# Reading an antibody's interface with a Pop8-like protein, one swap at a time

## Two sequences and a site

Our target is a Pop8-like domain protein from Pichia, a subunit of ribonucleases P/MRP. The binder is an antibody Fv, its heavy and light chains marked H: and L:. Residues without a prefix belong to the target, and numbering simply runs along each chain.

Target: MNESEWQLRVRNSQWYYFRLEFVSYKNVHPDPTTWKLSILKCLQQLRGVFGEAIDFDVLSNGTINDSETIVRVPFPDRQMFAECISAGDLCDLDGSIRVIGKSVSLQGVVTTKM

Starting binder: VH: QVQLVQSGAEVKKPGSSVKVSCKASGGSLRGADISWVRQAPGQGLEWMGWINPTTDVTNYAQKFQGRVIITADESSNTAYMELNSLKSEDTAVYYCAKDALYRVKKGGKSVPKLEVIWGQGTMVTVSS VL: DIVLTQTPLSLPVSLGDQASISCRSSQSHLLSNGNSYLHWYLQKPGQSPKLLIYKVSNRYSGVPDRFSGSGSGTDFTLKISRVEAEDLGVYFCSQKGLLRRITFGAGTKLELK

Backbone model:
């Protein structure tokens, strides 16, 4: 195995982190279960079973406040995940999920808000 | 307090391209959809597409698919719209618009606030 | 995509009149009930559009209470209880559809008789 193949294998086992904000006219403050179900709905809306197959984690220790959370996804799935979240509509909750940060590392998503 | 300031008017020949910029000041483009909307003289508003500057995800109106490229540079707080293969019917004012629902603190609670901001518009004239 | 049909296209009024502008959507959002992202804008000559009403009936910040919006399903209405000179211009409805795609109505010009 050459060095570029080893580096590619290490990179493909990495996580990618999103900092998400739940915004709703109904002023909903989601718990971790609501976060997971809402994200699954966005994934299903755009990509069906392929979106639902994304192995994402809502990080309980990454929940920053009552309206934000941190989610990690497998690095290869980061693009499809972002597409689904950016286009998703949570009609029942009169709201959507904003992507307010992204990074290859957990520390990278806990940046200062503007 | 957020303002969207667009680049200046342009005169273009048919078949060429134009790239209009939209810079935010007094706030960030982070997490908001930035739309591009055009208005031909004496005509109505026509949505061209949006971009999410944080994710670079785009969505284009069917009419412009294949001719429009919407981009953003989060570090410079600027969005761009490029329209290719210009025709005389592309003569219009081009607007960028931010439509964002944010949370603000009020009485110790996080509550929603809607912010809708339009740029001043950029006249693009396509003539021989 | 959604098609929005505004009527009338031109609405001549005298100051102090009531005015009513209709916007009809080609698609119902019955499955998305209560989540109609139908908005109303006013564009004065030489200016960018300004938001008046969002989500059917909510007045945007700084909008006078003589403006009201109503409607459901496919039929929506903007009303002005007493037209003032500053209300003259072109009114557009807009709606966000699937994947947050946006459509505008053709506009209604509110002008003096």
């Amino acid at each position: 195995m050459n060095e570029s193949e080893w580096q590619l294998r290490v990179r493909n086992s990495q996580w990618y982190y999103f900092r998400l904000e739940f915004v709703s006219y109904k002023n909903v403050h989601p718990d971790p279960t609501t976060w997971k179900l809402s994200i699954l709905k966005c994934l299903q809306q755009l990509r069906g079973v392929f979106g639902e197959a994304i192995d994402f984690d809502v990080l309980s220790n990454g929940t920053i406040n009552d309206s934000e959370t941190i989610v990690r996804v497998p690095f290869p799935d980061r693009q499809m995940f972002a597409e689904c979240i950016s286009a998703g509509d949570l009609c029942d909750l009169d709201g959507s999920i904003r992507v307010i940060g992204k990074s290859v590392s957990l520390q990278g998503v806990v940046t200062t808000k503007m | 307090q957020v303002q969207l300031v667009q680049s200046g008017a342009e005169v273009k020949k048919p078949g060429s391209s134009v790239k209009v910029s939209c810079k935010a000041s007094g706030g960030s483009l982070r997490g908001a959809d930035i739309s591009w909307v055009r208005q031909a003289p004496g005509q109505g508003l026509e949505w061209m597409g949006w971009i999410n500057p944080t994710t670079d995800v785009t969505n284009y109106a069917q009419k412009f698919q294949g001719r429009v490229i919407i981009t953003a540079d989060e570090s410079s707080n600027t969005a761009y719209m490029e329209l290719n293969s210009l025709k005389s019917e592309d003569t219009a004012v081009y607007y960028c618009a931010k439509d964002a629902l944010y949370r603000v603190k009020k009485g110790g609670k996080s509550v929603p606030k809607l912010e809708v901001i339009w740029g001043q518009g950029t006249m693009v004239t396509v003539s021989s | 995509d959604i098609v929005l049909t505004q009527t009338p296209l031109s609405l001549p009024v005298s100051l102090g009149d009531q005015a009513s502008i209709s916007c009809r959507s080609s698609q119902s959002h019955l499955l998305s009930n209560g989540n109609s992202y139908l908005h109303w804008y006013l564009q004065k000559p030489g200016q960018s559009p300004k938001l008046l009403i969002y989500k059917v009936s909510n007045r945007y910040s700084g909008v006078p209470d003589r403006f009201s919006g109503s409607g459901s399903g496919t039929d929506f209405t903007l009303k002005i209880s007493r037209v003032e000179a500053e209300d003259l211009g072109v009114y557009f409805c807009s709606q966000k559809g699937l994947l947050r795609r946006i459509t505008f109505g053709a506009g209604t010009k509110l002008e003096l008789k």

Every structure and every binding outcome here is computed, not measured at the bench.

The site combines strands (E21 to S24, G95 to K102), a helical patch (A82 to A87) and loops, including Y25 to H29 and the acidic D89, D92 and D94. In the starting model, CDR-H3 runs along E21 to N27, CDR-H2 sits over A82, S86 and V99, and the light chain reaches L46, S86, G88, C91 and D94. Each step below is compared with the parent, the best design so far.

## CDR-H3 along E21 to H29

Step 1 is H:L101V/H:R103F/H:P112N. The entry for this triple swap lists its effect on predicted binding as strongly unfavorable, so the parent stays. In the parent, H:L101 lies against V23, S24 and Y25, and H:P112 against Y25 and N27. H:R103 touches E21 and S67, and its side chain hydrogen-bonds to N27 and to the backbone of F22 and V28. The variant has no reliable modelled pose. Phenylalanine cannot replace arginine's charge or hydrogen bonds, a likely part of the loss, but the three swaps can't be separated.

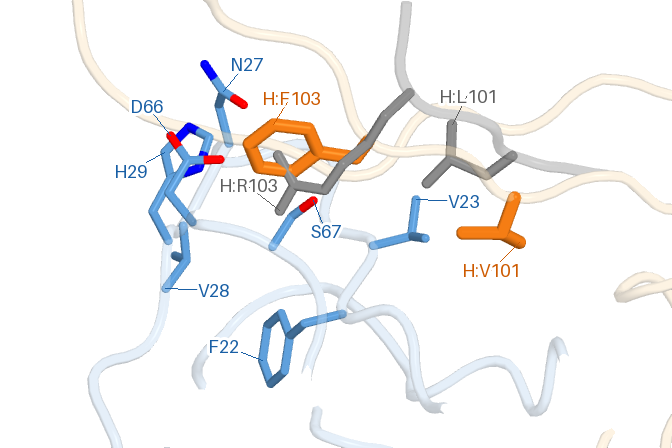
H:R103F and H:L101V, old side chains gray and new ones orange, laid onto the earlier pose near the target's F22, V23, N27, V28, H29, D66 and S67 in blue. Only one of the repeated predictions is pictured each time, with dashes for its possible hydrogen bonds; some don't hold up in repeat predictions, and the text doesn't count them.

Step 2 is H:V57T/H:L101Y/L:K55R. This variant, set against the parent, is predicted to be a much weaker binder, and the parent stays. H:V57 sits on E83 and S86, while L:K55 touches Y25 and forms a salt bridge with D94. L:K55R keeps the positive charge, so the bulkier, more polar tyrosine at 101 may be the harder change to absorb. With no dependable pose, that remains a guess.

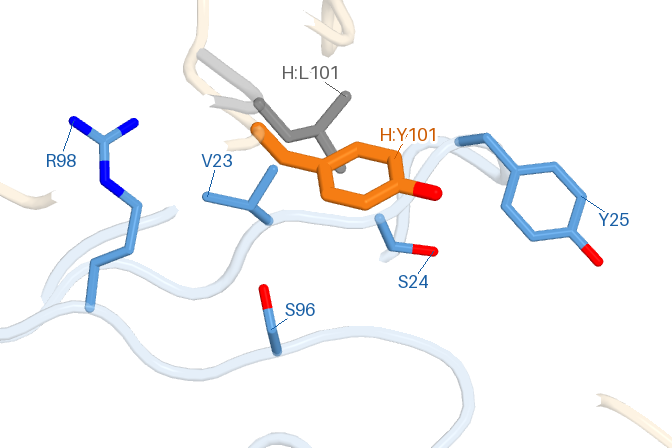
H:L101Y near V23, S24, Y25, S96 and R98.

Step 3 is a single swap, H:L114G. Scored against the parent, the verdict is heavily detrimental to predicted binding; the parent stays. H:L114 only grazes Y25, so lost contact hardly accounts for so large a drop. Glycine has no side chain and is very flexible, so a looser loop is one possible reason. The model offers no trustworthy pose to check.

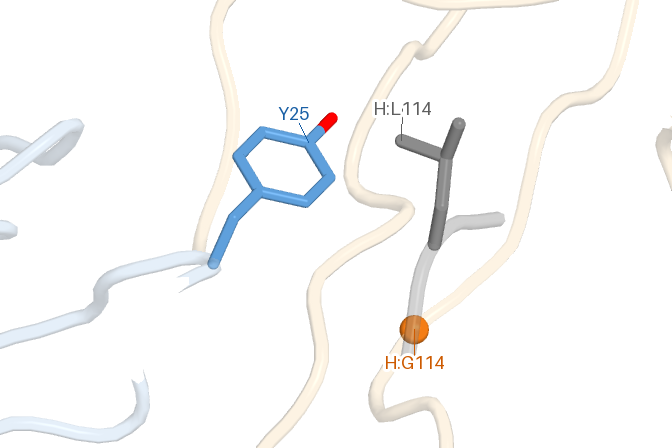
H:L114G laid onto the earlier pose, near Y25.

## CDR-H3 with its neighbors in H2 and L3

Step 4 is H:N52S/H:R103L/L:L99Y. The combined change seems to hurt predicted binding badly, and the parent stays. H:N52 has only a light touch on S86, and L:L99 rests on L46. H:R103 has much more to lose: leucine is uncharged and cannot form side-chain hydrogen bonds. That probably matters, though the pose is unreliable and the swaps came together.

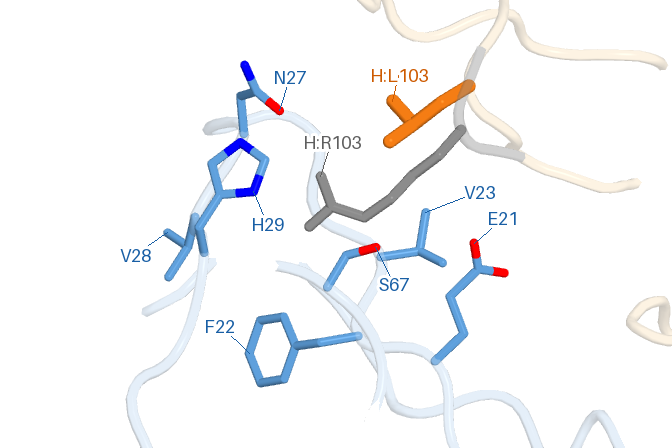
H:R103L laid onto the earlier pose, near E21, F22, V23, N27, V28, H29 and S67.

Step 5 is H:D56S/H:L101K. The entry for this pair lists its effect on predicted binding as strongly unfavorable, leaving the parent in place. H:D56 makes slight contact with K102. H:L101 is the greasy residue against V23, S24 and Y25, and a charged lysine probably suits that spot poorly. Again, no firm pose emerges, and the pair isn't split.

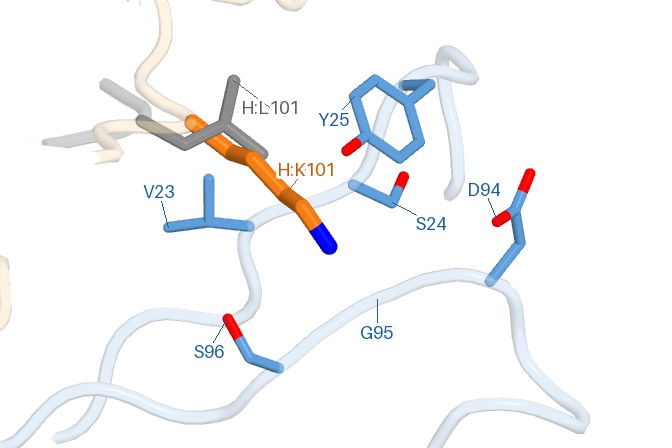
H:L101K near V23, S24, Y25, D94, G95 and S96.

Step 6 puts one swap at the same position, H:L101I. This variant, set against the parent, is predicted to be a weaker binder, by a plain margin rather than a large one. The parent stays. Isoleucine still covers V23, S24 and Y25, and its backbone gains a hydrogen bond to R98. Elsewhere, H:R30 loses its packing on I100 and H:R103 its bond to the V28 backbone. Since size and greasiness are matched, the side chain's shape may be what counts.

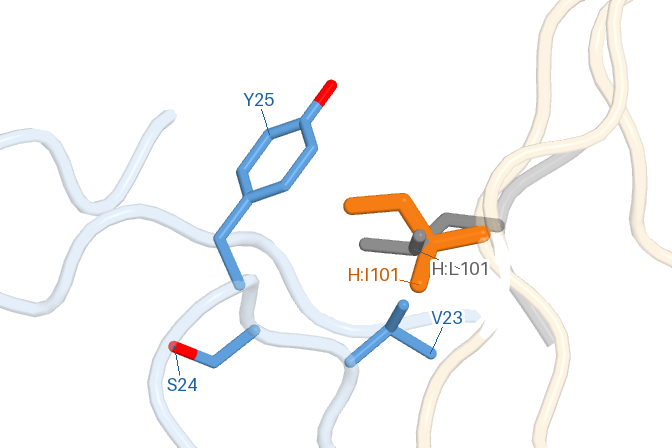
H:L101I near V23, S24 and Y25.

Step 7 is H:P112N/L:Y54N. Scored against the parent, the verdict is heavily detrimental to predicted binding, and the parent stays. Asparagine 112 leaves Y25 and N27 for S24, where its side chain bonds to the backbone. L:Y54 had lain against Y25; asparagine there is smaller, lacks the aromatic ring and hardly reaches it. H:R103 also trades its bonds to N27 and V28 for one to S67. Several new hydrogen bonds appear, yet they don't rescue the prediction.

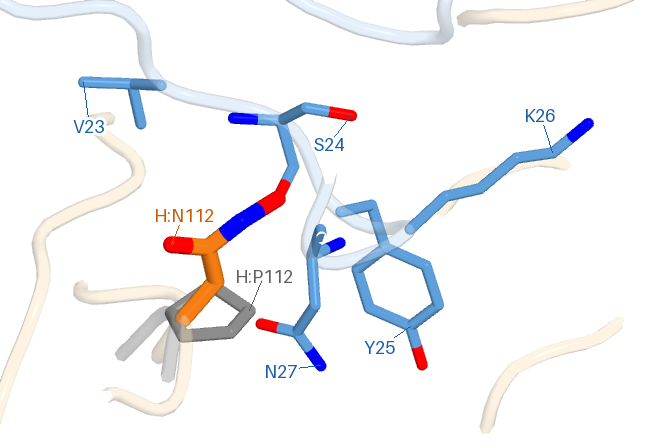
H:P112N near V23, S24, Y25, K26 and N27.

## Beside R98, and over the helical patch

Step 8 is H:D99E/H:Y102Q. The paired change seems to help predicted binding, and this design becomes the parent. H:D99 has no steady target contact, and neither does its glutamate replacement, which keeps the negative charge. At 102, tyrosine and glutamine both just brush V23 and R98. The contacts don't explain the gain, and the pair must share it.

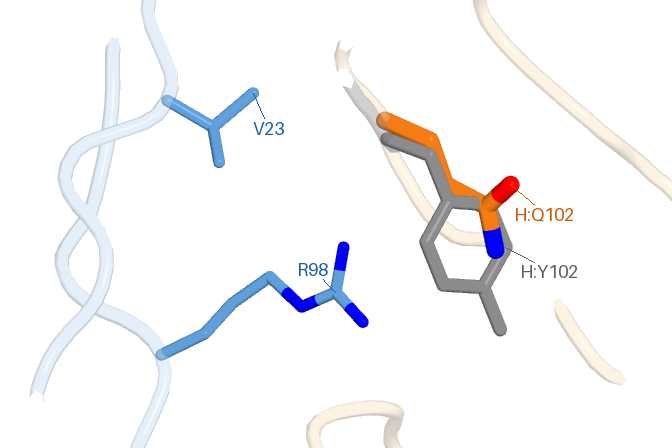
H:Y102Q near V23 and R98.

Step 9 is H:T55D, in CDR-H2. Its entry lists the effect on predicted binding as strongly unfavorable; the parent stays. H:T55 is small, sits on A82 and V99, and hydrogen-bonds to S86. Aspartate brings a negative charge to those nonpolar neighbors, a plausible source of trouble, although the variant's pose can't be relied on.

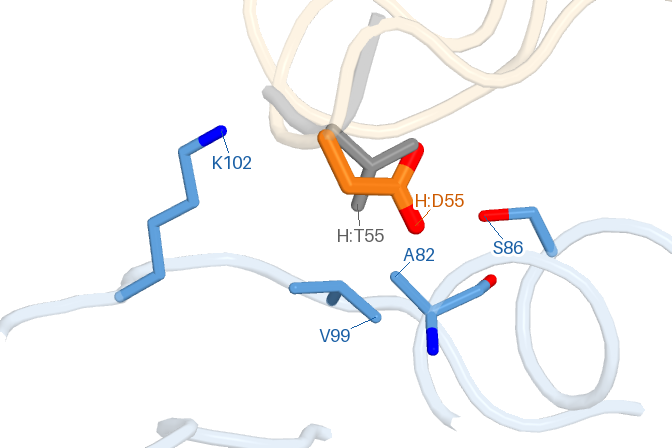
H:T55D laid onto the earlier pose, near A82, S86, V99 and K102.

Step 10 moves to the light chain with L:R100K. This variant, set against the parent, is predicted to be a stronger binder, and it becomes the new parent. Arginine's side chain bonds to the backbone of S86 and G88 and rests on A87. Lysine keeps the positive charge, the S86 bond and the A87 contact, but drops G88. So the modelled gain comes despite one fewer hydrogen bond, and the contacts don't say why.

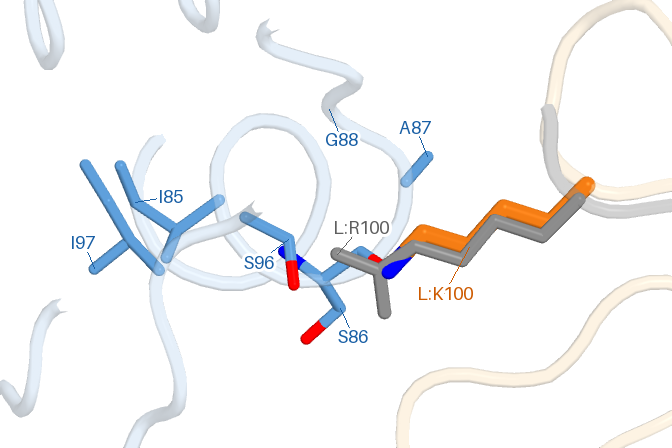
L:R100K near I85, S86, A87, G88, S96 and I97.

Step 11 is H:A100V/H:K106I/H:L114Y. Scored against the parent, the verdict is beneficial to predicted binding, so all three swaps carry forward. Valine 100 now lies against R98, which alanine did not reach, perhaps because valine is larger. Position 106 touches nothing steadily before or after, and tyrosine 114 grazes Y25 much as leucine did. Nearby, H:L101 shifts from S24 to G95, and H:Q102 settles on R98. The credit belongs to the trio.

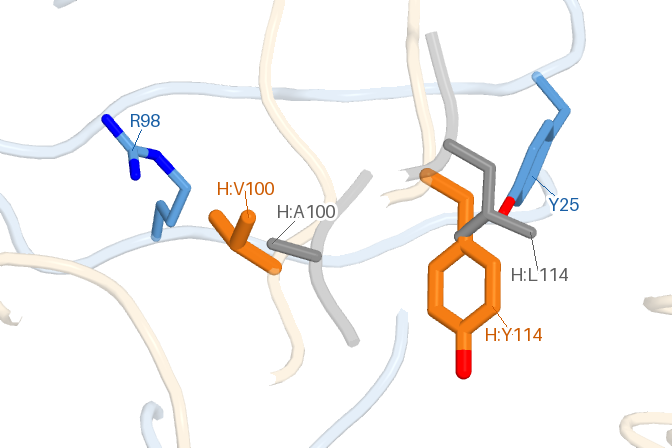
H:L114Y and H:A100V near Y25 and R98.

Step 12 is H:G31E/H:R103N/L:H29R. The triple change seems to hurt predicted binding badly, and the parent stays. Glutamate 31 keeps its backbone bond to R98, and L:29 has no steady contact either way. Asparagine 103 bonds to E21 and S67 but gives up N27 and H29. It is shorter than arginine and uncharged, which may be costly, though the other two swaps could contribute.

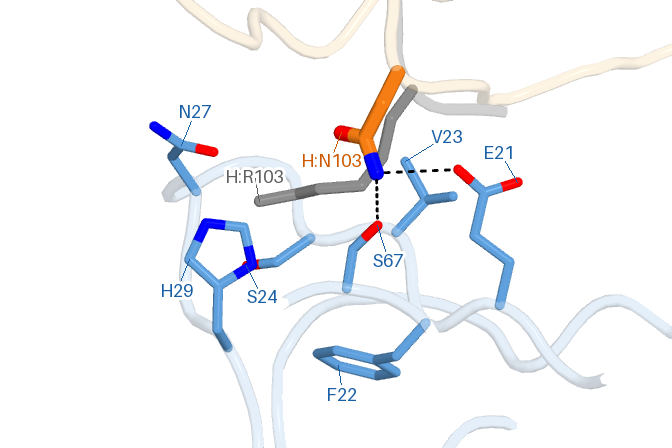
H:R103N near E21, F22, V23, S24, N27, H29 and S67.

Step 13 is H:V100N, alone. The entry lists its effect on predicted binding as unfavorable, and the parent stays. Valine's contact with R98 disappears, as does that of neighboring H:Q102, while H:L101 swings from G95 back to S24. Polar asparagine seems a poorer fit here than greasy valine.

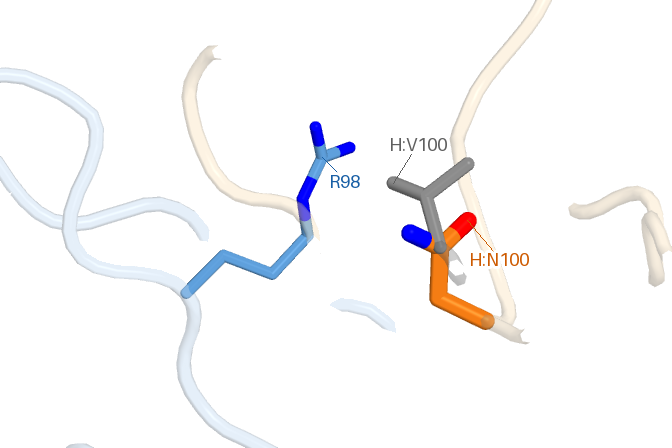
H:V100N near R98.

## CDR-L1 beside D89 and C91

Step 14 is L:L31F. This variant, set against the parent, is predicted to be a weaker binder, so the parent stays. Leucine 31 just skims D89; the larger, aromatic phenylalanine covers both D89 and C91. Meanwhile, H:L101 lets go of G95 and L:L99 of A87. The local gain may be offset by those losses.

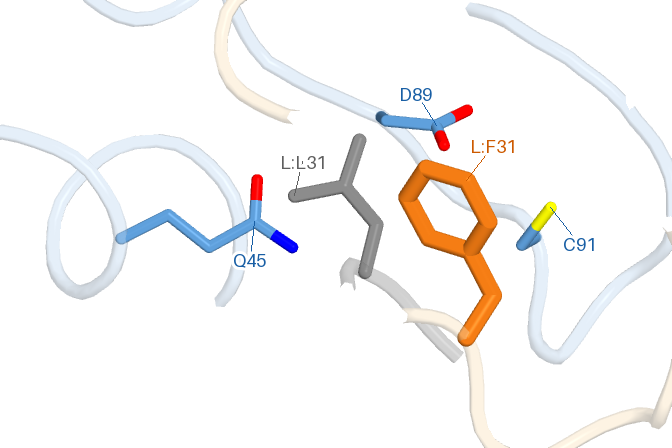
L:L31F near Q45, D89 and C91.

## The whole interface

The best design is therefore the parent from step 11, carrying H:D99E, H:A100V, H:Y102Q, H:K106I, H:L114Y and L:R100K. It is predicted to bind far better than the start.

Final binder: VH: QVQLVQSGAEVKKPGSSVKVSCKASGGSLRGADISWVRQAPGQGLEWMGWINPTTDVTNYAQKFQGRVIITADESSNTAYMELNSLKSEDTAVYYCAKEVLQRVKIGGKSVPKYEVIWGQGTMVTVSS VL: DIVLTQTPLSLPVSLGDQASISCRSSQSHLLSNGNSYLHWYLQKPGQSPKLLIYKVSNRYSGVPDRFSGSGSGTDFTLKISRVEAEDLGVYFCSQKGLLKRITFGAGTKLELK

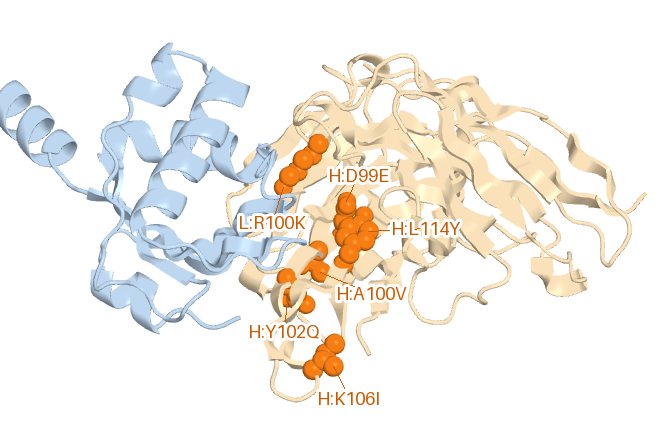
The whole final complex, target pale blue and binder pale orange, with side chains that differ from the start as orange spheres.

## What this target wants from a binder

The predictions favor leucine at H:101, against V23, Y25 and G95. Isoleucine alone is worse there, and valine, tyrosine and lysine all fall in combinations that fail.

They favor a long, positive, hydrogen-bonding arginine at H:103, near E21, N27, H29 and S67. Phenylalanine, leucine and asparagine each appear in heavily losing sets, never alone, so the case is strong but not isolated.

Over A82, S86 and V99, they favor small, uncharged threonine at H:55 and warn against aspartate. Beside R98, valine at H:100 is preferred to asparagine. At L:100, lysine is preferred to arginine, with the positive charge kept.

Proline at H:112 looks worth keeping, though asparagine was only tried there alongside other swaps. Glycine at H:114 is best avoided, while tyrosine is tolerated within a winning trio.

Finally, more contact isn't always better: L:L31F touches more of the target nearby and is still predicted to bind less well.